A leucine sits on one helix of the target, a greasy side chain among acidic and polar neighbours, and a nanobody reaches across it to a second helix. The target is an AAA-ATPase-like domain-containing protein from Bacillota.

Target sequence: MKTEYASYINTYPTIFLSFADAKESKRRIVKSIKEQLLNVYDEYACVLEKLSMFEKPKFDLILRGLSDLEDENLEPVDHAISFLMKKCHQYYKKRVMLFIDE

Starting nanobody: QVQLAESGGGLVQAGGSLRLSCAASGRLSDFKIMGWFRQAPGKERDFVAGILIKIGSTYYADSVKGRFTITRDNYKNTLYLQMDSLKPEDTAVYYCKGIRRDPGGRGFSVVWGQGTLVTVSS

Predicted structure:
């Protein structure tokens, strides 16, 4: 099991998210996910350097939503995951793996 | 603990320009996102402009697009807000904000400055 995951991680662009630290409330869960996504966006900064004029407004809304750590709205989280997976696919020309750990 | 200190506020006539500075007591590269917010009397604190520090991508509230420019100087550890074509409705206390990783690595913390007053007279 771990050996298979290591192979996928080394082959595909990969996004890791964890709910382990966010078991208490919706606000804390959303905050934890936003913090993790800010970190993931930093890790994939090279993928995000070139944005079309149609992508820029969506990217801006995502950053505004993720930076509001106390807001419980999940739309920025959804959009952030989708946007990054699309950009990673375009950049690396490979499937993007999403791992969710509990 | 990293601190943020704003300066450059003051009284300016409508149509004028002003540049705000936000000095960080630590490195800007330790922040993921930084930005400017403003609070007019009796109103909630509103987003003005932000920057993703690593790649330099900037984003703005619709009300300031084309008039305000956020920049940073990594050597001086300072965030700037150039405000052009100022209007009376831009009158507010302007706050610098940063989101950075906690020293312990457990999460992120939000850092706010104390604010600088901008008054735009007609």
């Amino acid at each position: 099991m771990k050996t298979e995951y290591a192979s996928y991680i080394n082959t595909y662009p990969t996004i890791f998210l964890s709910f382990a630290d966010a078991k208490e409330s919706k606000r804390r869960i959303v905050k934890s996910i936003k913090e993790q996504l800010l970190n993931v966006y930093d890790e994939y900064a090279c993928v995000l350097e070139k944005l079309s004029m149609f992508e820029k407004p969506k990217f801006d809304l995502i950053l505004r939503g993720l930076s509001d750590l106390e807001d419980e709205n999940l739309e920025p989280v959804d959009h952030a995951i989708s946007f990054l997976m699309k950009k990673c696919h375009q950049y690396y020309k490979k499937r993007v793996m999403l791992f969710i750990d509990e | 603990q990293v601190q943020l200190a704003e300066s450059g506020g003051g009284l300016v006539q409508a149509g004028g320009s002003l540049r705000l500075s936000c000095a960080a007591s630590g490195r800007l590269s330790d922040f993921k996102i930084m930005g400017w917010f403003r609070q007019a009397p009796g109103k909630e604190r509103d987003f003005v402009a932000g920057i993703l520090i690593k790649i330099g991508s900037t984003y703005y509230a619709d009300s300031v697009k084309g008039r305000f420019t956020i920049t940073r100087d990594n050597y001086k550890n300072t965030l700037y807000l150039q405000m052009d074509s100022l209007k009376p409705e831009d009158t507010a206390v302007y706050y610098c904000k940063g989101i950075r990783r906690d020293p312990g690595g457990r999460g992120f913390s939000v850092v706010w400055g104390q604010g600088t007053l901008v008054t735009v007279s007609s």

Every structure and binding outcome here comes from computation, and none is measured. Residues are numbered sequentially along each chain, with no antibody numbering scheme.

## Design 1: I33->K

Q: I33, in the binder's CDR1, rests against that leucine, target L38. Would the I33->K variant bind better or worse than the starting design?

A: Worse, the prediction says. No reliable pose emerges, but a charged lysine is probably a poor partner for leucine.

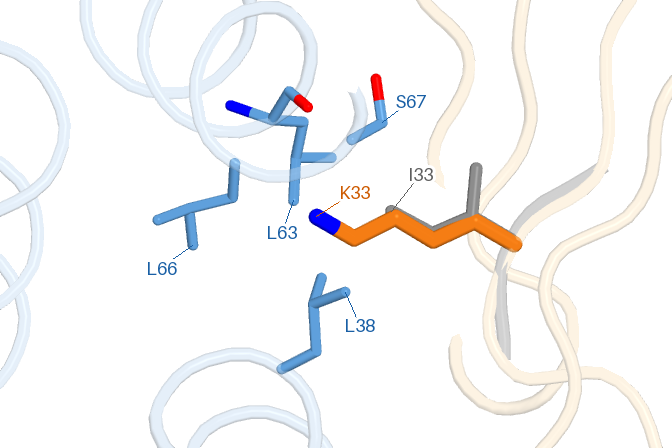
I33->K laid onto the earlier pose near target L38, L63 and S67, with the old side chain gray, the new one orange and target residues blue. Throughout, dashed lines are the polar contacts of just the one model drawn; only those that persist from model to model count as bonds in the text.

## Design 2: R101->Y

Q: R101, in CDR3, hydrogen-bonds to target N39. Would the nanobody bind better or worse after R101->Y?

A: Worse, apparently, and the modelled placement is uncertain. A broad, rigid ring may fit poorly here.

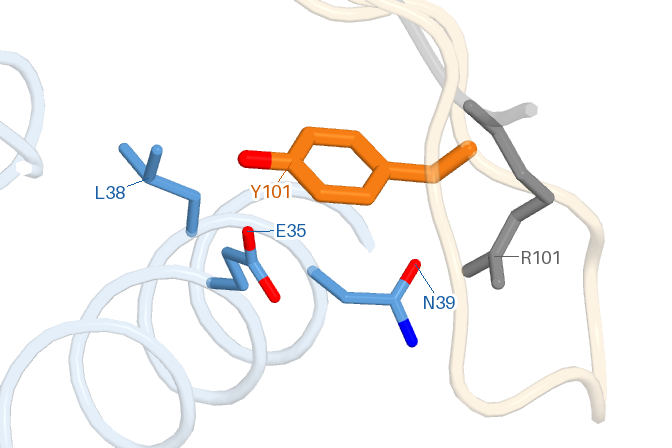
R101->Y beside target E35, L38 and N39.

## Design 3: Y59->D

Q: The binder's Y59, in CDR2, lies against target D60, L63 and R64. Does the Y59->D variant bind more tightly than the best design so far?

A: No; predicted binding is weaker, with no dependable pose. Aspartate likely covers less of L63 and brings negative charge close to D60.

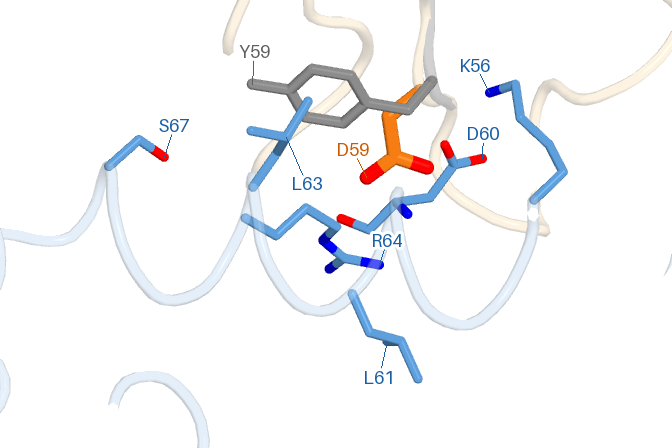
Y59->D laid onto the earlier pose near target D60, L63 and R64.

## Design 4: F108->Y

Q: F108, in CDR3, touches target E35, L38 and N39. Is the F108->Y variant better, worse or the same?

A: Worse, by computation. The pose is unsettled, but the added hydroxyl may need more room than this spot offers.

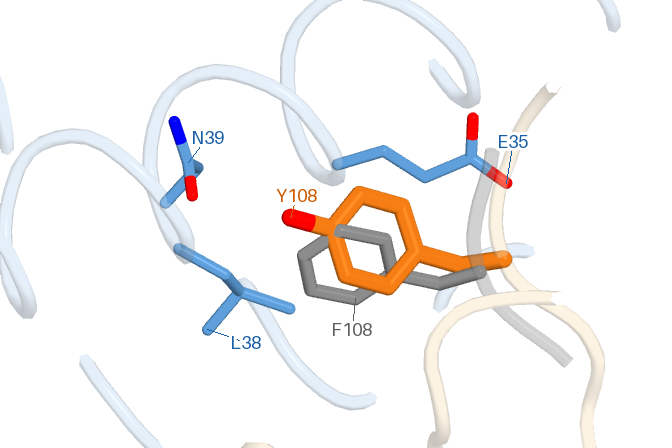
F108->Y beside target E35, L38 and N39.

## Design 5: G107->Q

Q: G107, in CDR3, only grazes target E35. Say we make G107->Q: gain, loss or no real change?

A: No real change is predicted, so the starting design stays. The pose is uncertain, but this position seems peripheral.

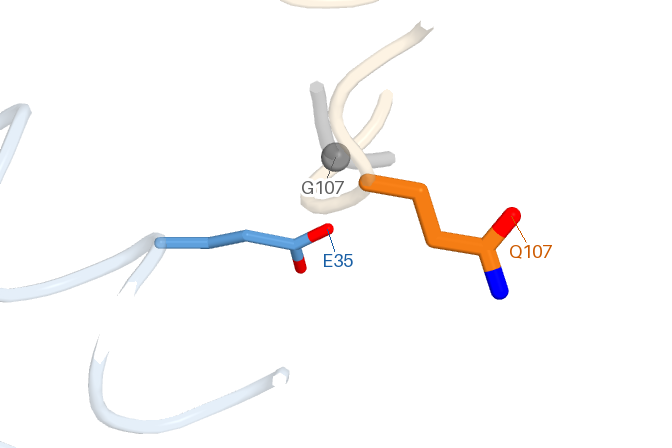
G107->Q beside target E35.

## Design 6: K54->N

Q: K54, in CDR2, hydrogen-bonds to the backbone of target D42 and leans on A45. Would the K54->N variant bind better or worse than the best design so far?

A: Worse, as modelled, and without a trustworthy pose. Asparagine can donate a hydrogen bond but may lack the reach.

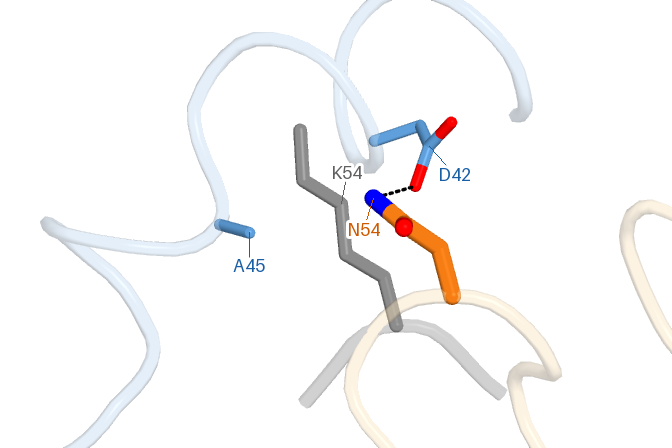
K54->N beside target D42 and A45.

## Design 7: K54->M

Q: Take the same lysine, still against target D42 and A45. Would binding be better or worse after K54->M?

A: The prediction is worse, again with no clear pose. Methionine has length but no amine. Both replacements lose a positive charge, which may suit this acidic helix.

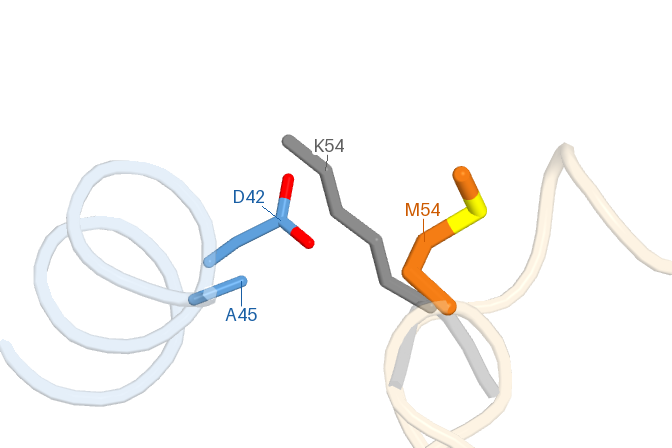
K54->M laid onto the earlier pose near target D42 and A45.

## Design 8: Y59->I and R101->I

Q: The binder's Y59 touches target D60, L63 and R64, while R101 bonds to N39. With Y59->I and R101->I, is binding tighter?

A: No, predicted binding is essentially unchanged, and neither change is kept. I59 touches the same three residues, while I101 makes no lasting contact. Binder L52 picks up target F59 and L63, but binder K54 leaves A45 and I55 leaves L48. Hydrophobic bulk may be enough at 59, though the two changes could offset each other.

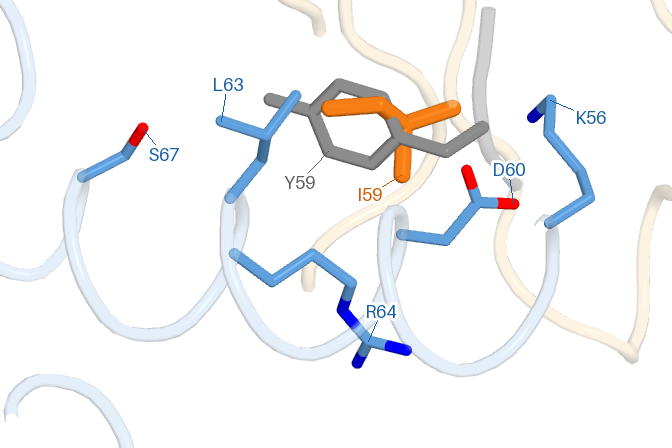
Y59->I near target D60, L63 and R64.

## Design 9: T58->P and F108->S

Q: The backbone of T58, in CDR2, hydrogen-bonds to target K56, and F108 covers E35, L38 and N39. Are T58->P and F108->S together better, worse or the same?

A: Better in the prediction, and both carry forward. P58 keeps the backbone bond, while S108 just brushes E35. Binder Y59 gains a hydrogen bond to target S67. R101 trades its N39 bond for a salt bridge with D42, which binder K32 gives up. Proline may stiffen CDR2 and serine may relieve crowding, but their effects cannot be separated.

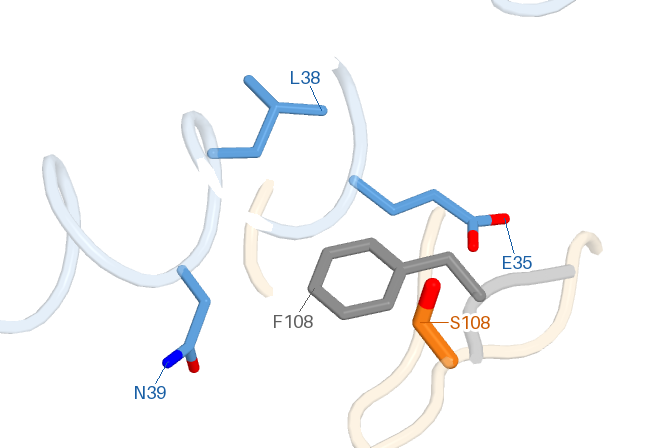
F108->S beside target E35, L38 and N39.

## Design 10: S108->Y

Q: S108 now makes only glancing contact with target E35. Say we introduce S108->Y: gain, loss or no real change?

A: A large predicted loss, with no convincing pose. Tyrosine fares badly here in two backgrounds, suggesting limited room.

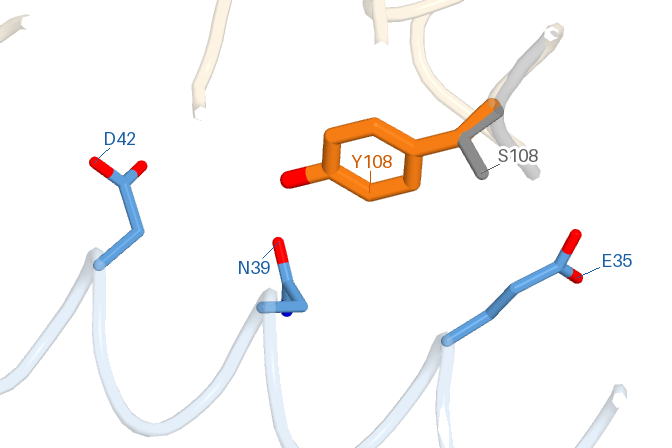
S108->Y laid onto the earlier pose near target E35, N39 and D42.

## Design 11: K32->Q

Q: The binder's K32, in CDR1, now rests on target N39. Would the K32->Q variant bind better or worse than the best design so far?

A: Far better, as computed, and Q32 is kept. It lies against L38 and hydrogen-bonds to N39. Binder I33 gains contact with target S67, L52 with L63, and S108 settles onto E35. With the lysine's salt bridge already gone, a neutral amide probably suits this leucine and asparagine better.

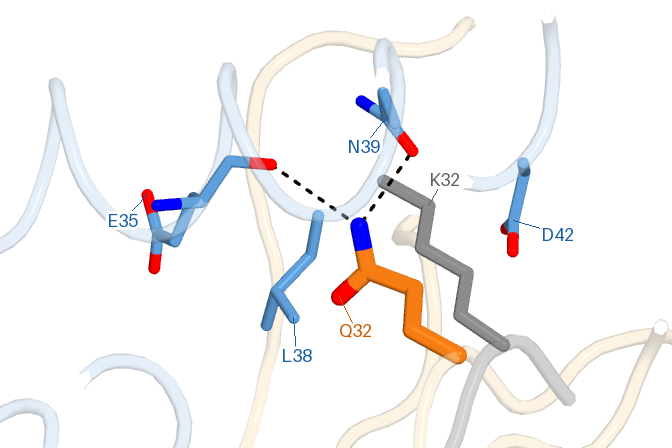
K32->Q beside target L38, N39 and D42.

## Design 12: I55->F and Y59->R

Q: In CDR2, I55 touches target A45, L48 and E49. Y59 lies on D60, L63 and R64 and bonds to S67. Would binding be better or worse after I55->F and Y59->R?

A: Much worse, apparently, and the model finds no reliable pose. Phenylalanine may crowd the helix, or arginine may repel target R64; either or both could be responsible.

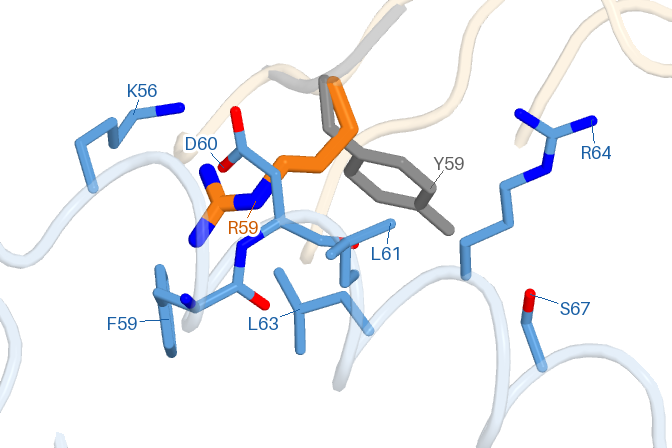
Y59->R laid onto the earlier pose near target D60, L63, R64 and S67.

## Design 13: I99->L

Q: I99, in CDR3, nestles against target L38, S67 and L69. Does the I99->L variant bind more tightly?

A: No; predicted binding is far weaker. L99 keeps L38 but touches E35 in place of S67 and L69. Binder Q32 loses L38, I33 loses S67, and K97 loses its bond to the S67 backbone. Leucine and isoleucine are isomers, so the position of the branch probably matters.

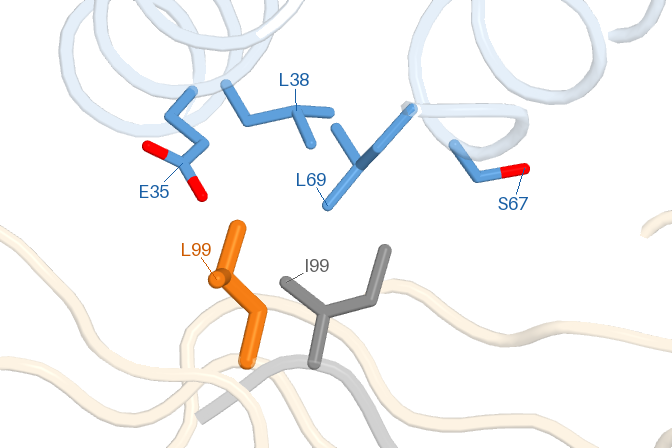
I99->L among target E35, L38, S67 and L69.

## Design 14: L52->M and D102->N

Q: L52, in CDR2, touches target L63, while D102, in CDR3, has no consistent contact. Are L52->M and D102->N together better, worse or the same?

A: Better, the model predicts, and both are kept. M52 spans target Y41 and L63, while N102 still has no stable partner. Binder I55 gains target F59, and K54 loses contact with D42. Methionine's reach may bridge the helices, and shedding a negative charge may help near an acidic surface, but neither is tested alone.

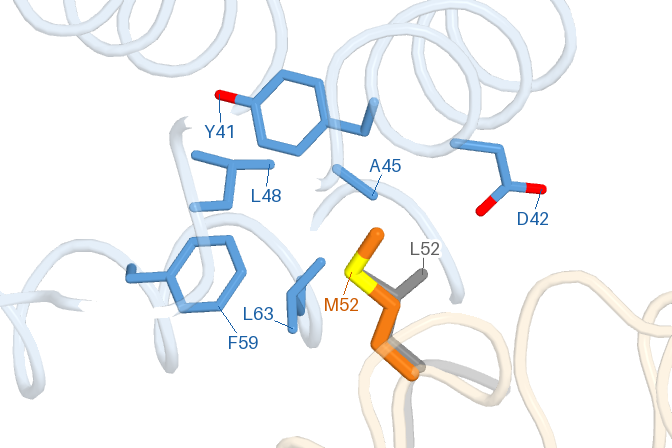
L52->M near target Y41, F59 and L63.

## Design 15: R101->P and G107->L

Q: R101 now hydrogen-bonds to target N39 and forms a salt bridge with D42, while G107 skims E35. Say we make R101->P and G107->L: gain, loss or no real change?

A: No real change in predicted binding, so neither is adopted. P101 hardly reaches N39, and L107 lies on target S32 and E35. Binder K54 regains D42, and binder R106 touches target S18 and forms a salt bridge with D21. These contacts may compensate for those R101 made.

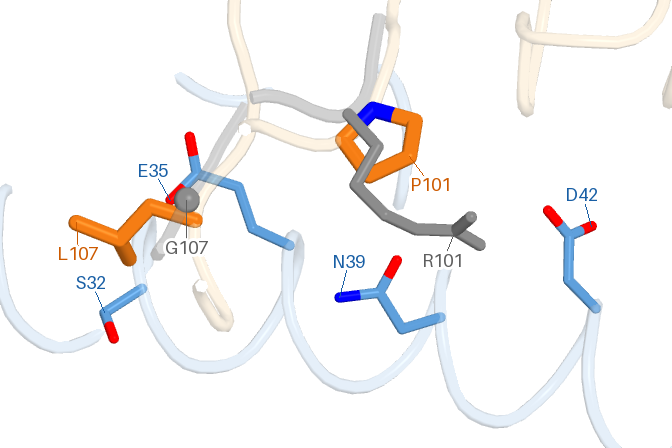
G107->L and R101->P near target S32, E35, N39 and D42.

## Design 16: Q32->M and R101->L

Q: Q32 touches target L38 and bonds to N39, while R101 engages N39 and D42. Would Q32->M with R101->L bind better or worse than the best design so far?

A: Neither; the prediction is about the same, and the pair is dropped. M32 lies on target L38, Y41 and D42, and L101 on E35, L38 and N39. Binder M52 trades Y41 for A45, and K54 bonds to the D42 backbone again, but I33 loses L38 and K97 loses its S67 bond. Hydrophobic contact seems to replace polar bonds evenly.

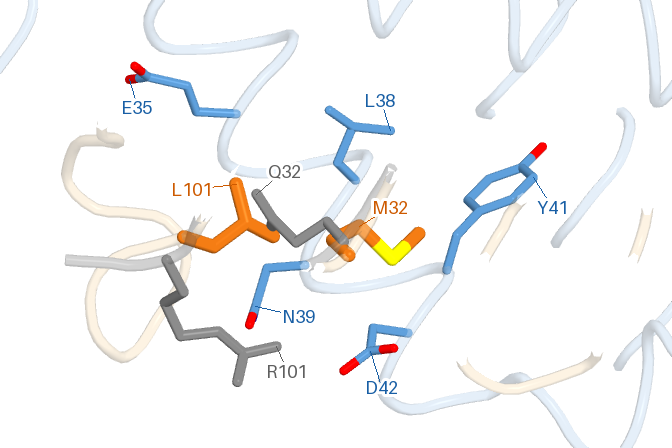
Q32->M and R101->L near target L38, N39, Y41 and D42.

## What the target wants

Design 14 is the overall best, carrying K32->Q, L52->M, T58->P, D102->N and F108->S. Its modelled interface is confident, and its predicted binding is far better than the start's.

Final nanobody: QVQLAESGGGLVQAGGSLRLSCAASGRLSDFQIMGWFRQAPGKERDFVAGIMIKIGSPYYADSVKGRFTITRDNYKNTLYLQMDSLKPEDTAVYYCKGIRRNPGGRGSSVVWGQGTLVTVSS

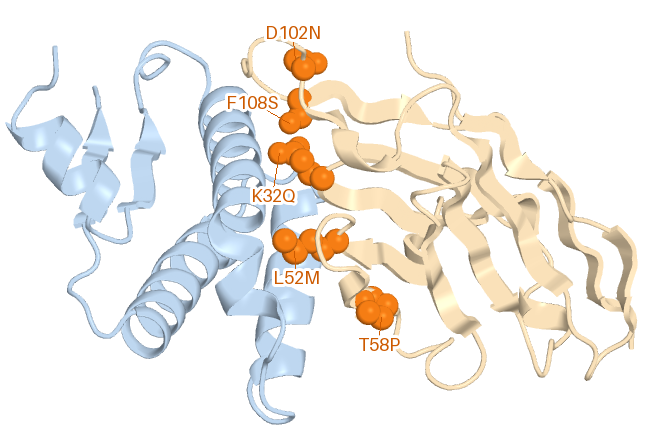
The final complex, with the target pale blue, the binder pale orange and side chains that differ from the start as orange spheres.

The predictions favor hydrophobic cover across both target helices. Binder I33 and I99 meet target L38 and S67, with isoleucine strongly preferred to leucine at 99. Binder M52 links Y41 and L63, I55 covers A45, L48, E49 and F59, and Y59 lies over D60, L63 and R64, with framework F47 also against R64.

Around this core, they favor binder Q32 against target N39, lysine at 54 and a small residue at 108 beside E35. Binder P58 and K97 add hydrogen bonds to target K56 and S67. Positions 101 and 107 look more forgiving, though mostly in paired changes.

The predictions argue against lysine at binder position 33, aspartate at 59, tyrosine at 101 or 108, asparagine or methionine at 54, and the combination of F55 with R59.